# Reshaping a nanobody against a LexA DNA-binding domain

The target, a LexA repressor DNA-binding domain-containing protein from Paenibacillus: MKPLSKRQYAALQAIIKLSEDHGYPPTVREIMKEIELTSSSTVQVLLDKLEAKGYIKREGKTPRALTVLIRA

The starting nanobody: EVQLQASGGGLVQAGGSLRLSCAASGSLDDSWSRAWYRQSPGKERELVAKSKRGIIKYADSVKGRFTISNDAAKNTVDLQMNSLKPEDTAVYYCNALKIGFEDGPLGIEAVWGQGTQVTVSS

The predicted pose of the binder on its target:
Amino acid sequence: MKPLSKRQYAALQAIIKLSEDHGYPPTVREIMKEIELTSSSTVQVLLDKLEAKGYIKREGKTPRALTVLIRA
Amino acid sequence: EVQLQASGGGLVQAGGSLRLSCAASGSLDDSWSRAWYRQSPGKERELVAKSKRGIIKYADSVKGRFTISNDAAKNTVDLQMNSLKPEDTAVYYCNALKIGFEDGPLGIEAVWGQGTQVTVSS
């Protein structure tokens, strides 16, 4: 897989940790708080890059498609 | 497809015991964590107990009183609740979670059972 920036790696680890803590994938806002960012658009860009690099996949059909990460 | 069915809730007096059971309709290998969560009215759902590959975690409020276990013969994940207190009153939910990169991107698969009501009276 392609390498991650420090911030991209932090976002990925937050997704894993929050999913394990809660029992379901986190929202963008939950990720934002976990990695101490103040902008949801910044988190969305991080998620876009993670997806483009093949680390995550987002499904548009789910009720939480805008804020929730879904495995393939 | 894995489905979960929680049962065993009810009304019990403080100091009493209940055993919750979560039956799985599909196979859950050791890559799945199994957990019980609870939710009281007006509060967020909180973790009660979690088990993955023999590693068990409990909420501080239930340590020493609650025990999570697997019953392979019944294909269930059980929660034995002893020394119950009124503050344990909640809807209890079982959960199975699988996270990994086995086939490419990060996979997060979460399954939730229906809740079962536990009410502890003084």

The site combines a helical stretch of the target, from Leu12 to His22, with loops at Gly23 to Pro25, Gly54 to Lys57 and Thr67 to Arg71. The nanobody meets it mostly through CDR3, with help from CDR2 and the framework. Numbering is sequential along each chain, without an antibody scheme.

Every structure and outcome here is computed rather than measured. Each candidate is built on the working design, the best so far, and compared with it.

## K98Y + P105V + G107V

All three positions lie in CDR3. Lys98 has no steady contact, Pro105 rests against target Ile56 and Lys57, and Gly107 grazes target Arg71.

In terms of predicted binding, the trio is a large improvement, and it becomes the working design. Tyr98 has no steady partner, Val105 keeps the Ile56 contact, and Val107 brushes target Leu69 and Ile70. Nearby, binder Phe101 trades target Tyr55 for Ile16, binder Leu106 gains Ile15, and binder Ala110 gains Tyr24. The loop may sit better on this hydrophobic surface, though no single substitution can take the credit.

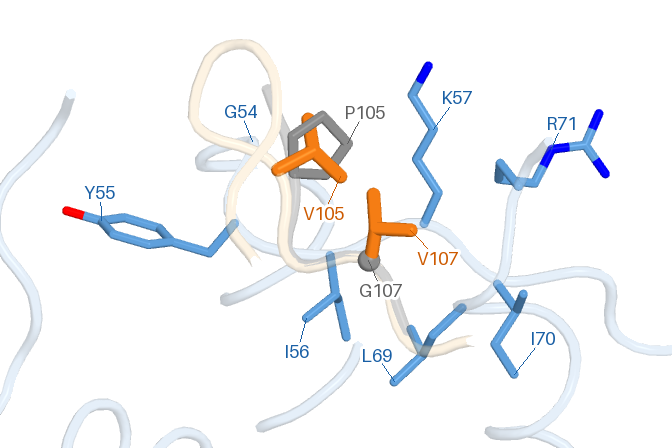
P105V and G107V near target Ile56, Lys57 and Leu69 to Arg71, with old side chains gray, new ones orange and target residues blue. Throughout, dashed lines are the polar contacts of just the one model drawn; only those that persist from model to model count as bonds in the text.

## L97F

Binder Leu97, in CDR3, packs against target Gly23. The modelled interaction of the L97F variant loses a great deal of strength, and no reliable pose emerges. Glycine lets a partner approach the backbone closely, so a rigid aromatic ring may simply not fit.

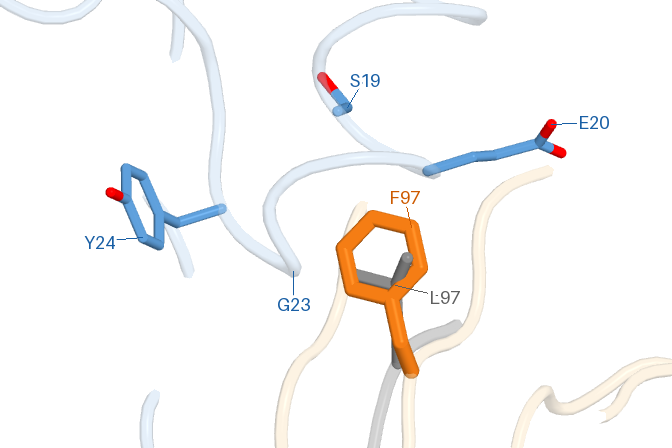
L97F beside target Ser19, Glu20, Gly23 and Tyr24.

## V105G

Binder Val105 leans on target Ile56. The V105G variant's predicted affinity sinks far below the working design's, and its placement becomes uncertain. Glycine removes a hydrophobic contact and adds flexibility, either of which could unsettle the loop.

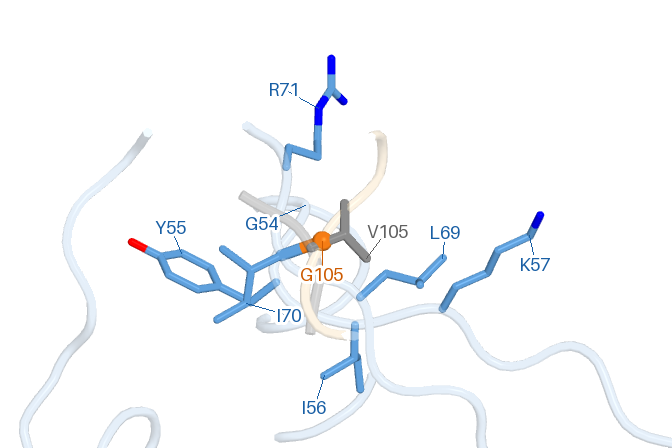
V105G with target Gly54 to Lys57 and Leu69 to Arg71.

## Y98S + D103N + V107K

In CDR3, Tyr98 and Asp103 have no steady partners, while Val107 brushes target Leu69 and Ile70.

The affinity computed for this combination trails that of the working design. Ser98 and Asn103 find no lasting contacts, and Lys107 only grazes target Val68. Lysine may suit these hydrophobic neighbors poorly, but the three effects cannot be separated.

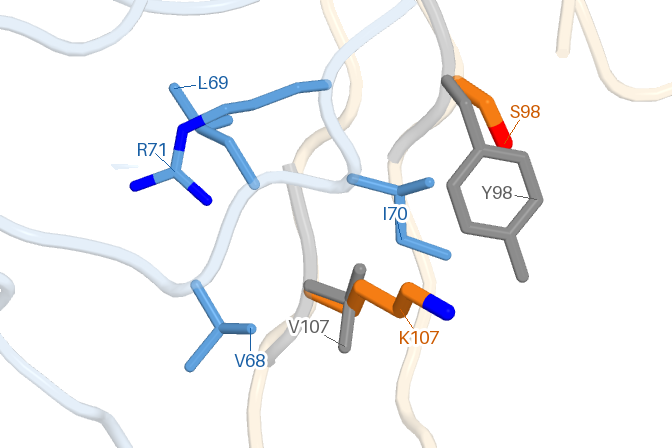
V107K and Y98S with target Val68 to Arg71.

## L97M

Here binder Leu97, lying against target Gly23, becomes methionine. In the predictions, L97M appears to compromise binding.

Met97 reaches target Ser19 and Tyr24 as well as Gly23, and binder Glu109 picks up Arg71. However, framework Tyr37 loses its hydrogen bond to the backbone of target Asp21. The longer side chain may buy its extra contacts by disturbing that bond.

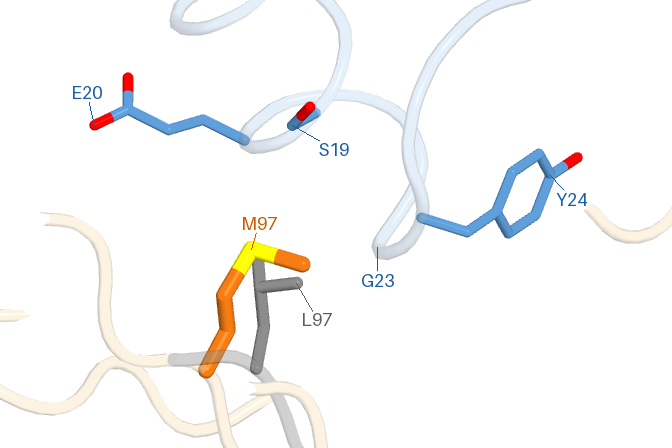
L97M among target Ser19, Glu20, Gly23 and Tyr24.

## V107L

Binder Val107 makes only light contact with target Leu69 and Ile70. For predicted binding, V107L is a large step backward.

The pose shifts, leaving Leu107 skimming target Thr67. Binder Ile99 loses target Ser19, binder Leu106 loses Ile15, and framework Trp112 loses its hydrogen bond to the Gly23 backbone. Valine branches close to the backbone and may help shape the loop in a way leucine cannot.

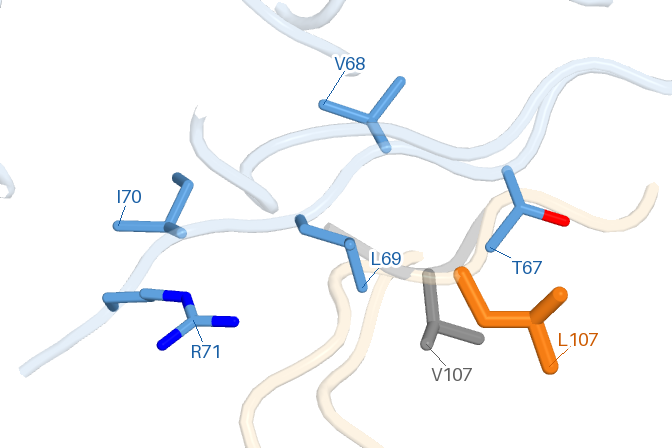
V107L alongside target Thr67 to Arg71.

## G104D

Gly104, in CDR3, sits at the edge of contact with target Met1, Gly54 and Tyr55. The G104D variant's modelled interaction weakens sharply, with no dependable pose. Such faint contacts explain little, but the loop may need a backbone turn or a close approach that glycine allows.

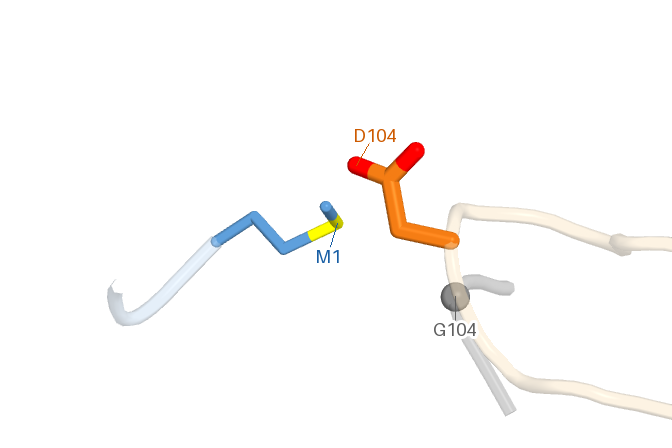
G104D with target Met1.

## I108S

Ile108, also in CDR3, packs against target Ser19 and Pro25. The I108S variant's expected affinity falls well short of the working design's, and the complex has no convincing arrangement. Small, polar serine probably cannot replace the nonpolar bulk lying between the helix and the following loop.

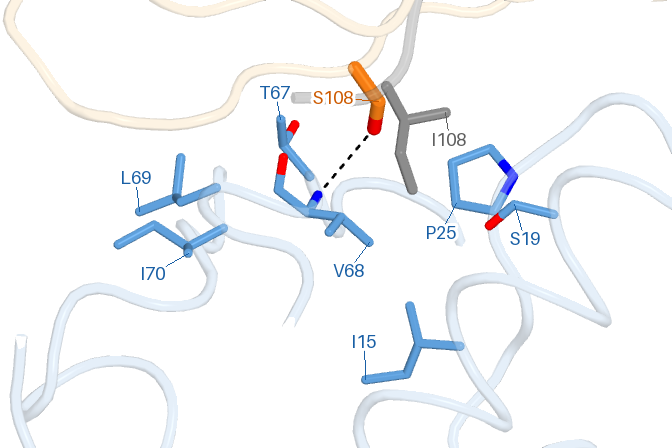
I108S with target Ile15, Ser19, Pro25 and Thr67 to Ile70.

## L97R

This candidate puts arginine in place of binder Leu97, against target Gly23. The predicted affinity conferred by L97R lags far behind the working design's, and no trustworthy pose forms. Target Glu20 and Asp21 are nearby, but their charges apparently cannot compensate for fitting a long, charged side chain into a close contact.

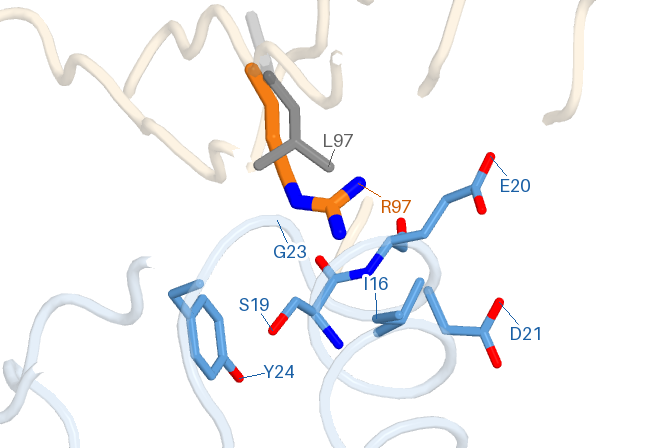
L97R near target Ile16, Ser19 to Asp21, Gly23 and Tyr24.

## L106R

Binder Leu106 nestles among target Leu12, Ile15, Ile16 and Ile56, and its backbone hydrogen-bonds to that of target Tyr55.

By the calculations, L106R appears to damage binding severely, leaving the nanobody without a settled position. The likely reason is the cost of burying a charge in a hydrophobic pocket.

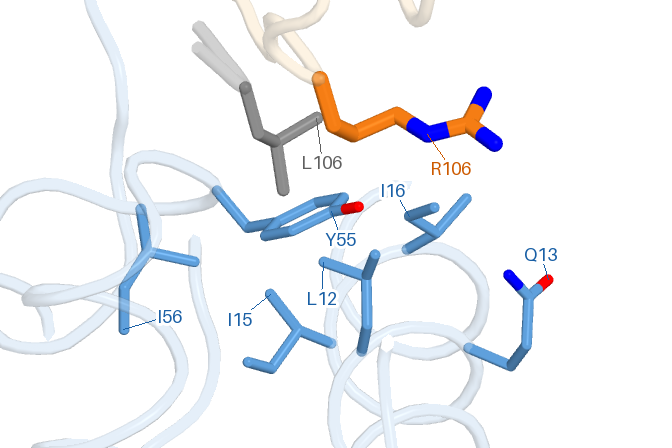
L106R with target Leu12, Gln13, Ile15, Ile16, Tyr55 and Ile56.

## K57R

The binder's own Lys57, in CDR2, has no steady contact with the target. In terms of predicted binding, K57R is an improvement, and it joins the working design.

Arg57 just reaches target Asp21. Its broad, positively charged tip may complement this acidic end of the helix, although so light a contact is only a partial explanation.

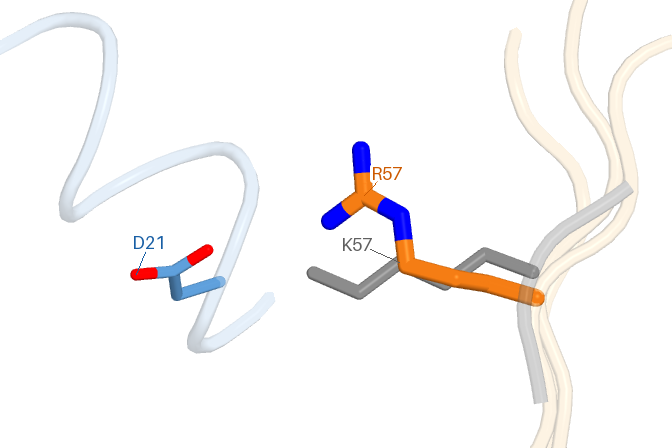
Binder substitution K57R beside target Asp21.

## A110Y

Ala110, in CDR3, touches target Tyr24. The modelled interaction of the A110Y variant gains strength, so this substitution is carried forward too.

Tyr110 keeps the Tyr24 contact and adds target Pro25. Aromatic rings pack well against both tyrosine and proline, and this one probably covers surface that alanine leaves exposed.

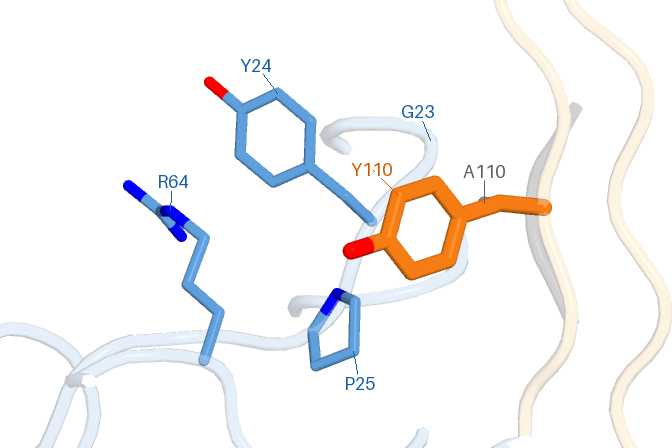
A110Y with target Gly23, Tyr24, Pro25 and Arg64.

## Y98L + I99V + I108V

In the current working design, binder Tyr98 lies against target Arg71. Binder Ile99 contacts Ile16, Ser19 and Glu20, and binder Ile108 contacts Ser19 and Pro25.

This variant's predicted affinity drops below the working design's. Leu98 only grazes Arg71 and Val99 loses Ser19, while Val108 keeps its partners and adds target Thr67. Elsewhere, binder Leu97 gains Glu20, binder Phe101 gains Leu12, and binder Glu109 forms a salt bridge with Arg71. Three smaller side chains may loosen the fit more than these additions repay, though their shares are unknown.

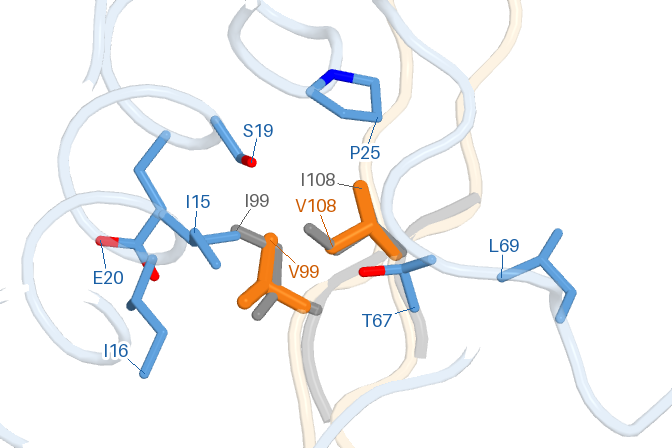
I108V and I99V with target Ile16, Ser19, Glu20, Pro25 and Thr67.

## L97K + I108V + E109S

Binder Leu97 sits on target Gly23, Ile108 on Ser19 and Pro25, and Glu109 on Leu69.

The affinity computed for this set is far below the working design's, with no credible pose. Lys97 is a natural suspect, since arginine there also fares badly and Val108 has appeared in a variant that keeps a pose. Still, neither L97K nor E109S is tested alone.

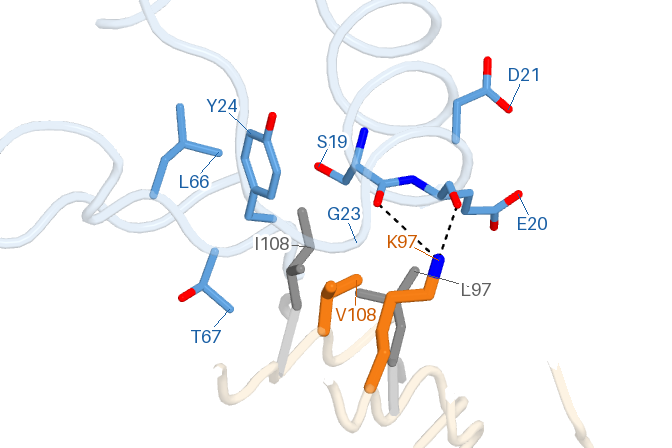
I108V and L97K with target Ser19 to Asp21, Gly23, Tyr24 and Thr67.

## Y98E

Binder Tyr98 rests its ring against target Arg71. According to the predictions, Y98E appears to weaken binding.

Despite its opposite charge, Glu98 makes no steady contact with Arg71 or anything else on the target, though binder Leu97 gains Glu20. A flat ring may hold the arginine better than a mobile, water-exposed carboxylate does.

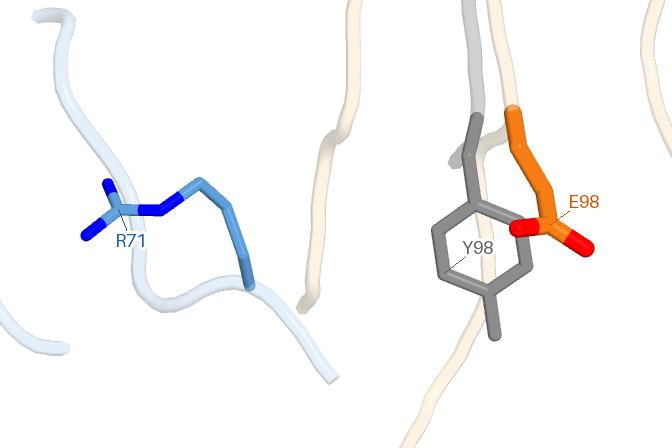
Y98E with target Arg71.

## L97M + Y98R + Y110F

Binder Leu97 contacts target Gly23, Tyr98 contacts Arg71, and Tyr110 covers Tyr24 and Pro25.

For predicted binding, this combination is a step backward. Met97 again spreads across Ser19, Gly23 and Tyr24, Arg98 has no steady partner, and Phe110 keeps both of the tyrosine's contacts. Binder Lys52 gains a salt bridge with target Glu20, and binder Phe101 reaches Leu12. L97M is already unfavorable alone, and Arg98 may repel Arg71, so the result says little about Phe110.

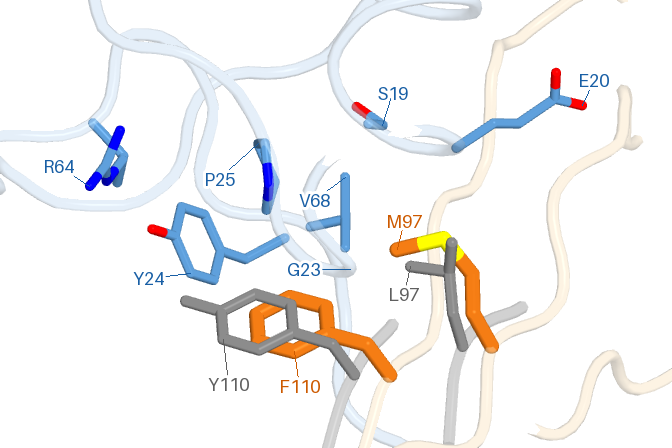
Y110F and L97M with target Ser19, Glu20 and Gly23 to Pro25.

## The resulting design

The best design overall carries K57R + K98Y + P105V + G107V + A110Y. Its modelled interface is confident, and it is predicted to bind far better than the starting nanobody.

Its sequence: EVQLQASGGGLVQAGGSLRLSCAASGSLDDSWSRAWYRQSPGKERELVAKSKRGIIRYADSVKGRFTISNDAAKNTVDLQMNSLKPEDTAVYYCNALYIGFEDGVLVIEYVWGQGTQVTVSS

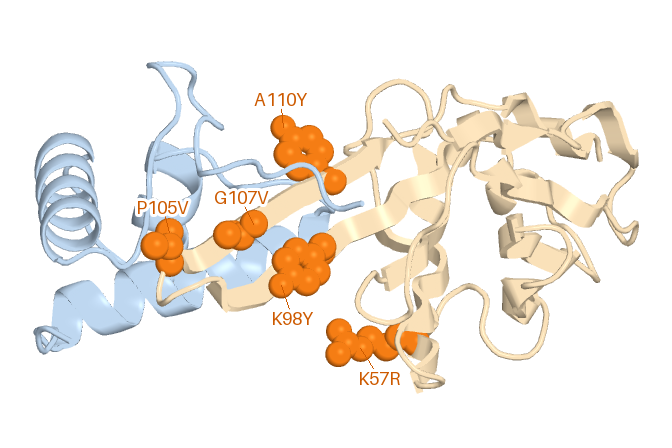
The final complex, with the target pale blue, the binder pale orange and the changed side chains as orange spheres.

## What this target wants

The predictions favor a closely fitted, largely hydrophobic CDR3. Binder Leu106 fills the pocket at target Ile15, Ile16 and Ile56, with Val105 beside it. Binder Ile99 and Phe101 lie on the helix, and Ile108 spans target Ser19 and Pro25. Around that core, the models prefer tyrosine at binder 110 against Tyr24 and Pro25, tyrosine at 98 against Arg71, and arginine at 57 near Asp21.

The target's exposed backbone supplies the hydrogen bonds. Binder Tyr37, Lys50, Asn95 and Trp112 engage it at Glu20, Asp21 and Gly23, while the backbone of binder Leu106 pairs with that of Tyr55. Weaker predicted binding accompanies the loss of some of these bonds.

The predictions also favor keeping leucine at binder 97, glycine at 104 and valine at 107, even though their contacts look modest. They argue against a longer or bulkier residue at 97, a charge in the pocket at 106, glycine at 105 and serine at 108. An added contact or salt bridge is no guarantee of a predicted gain: the fit of the whole loop seems to matter more.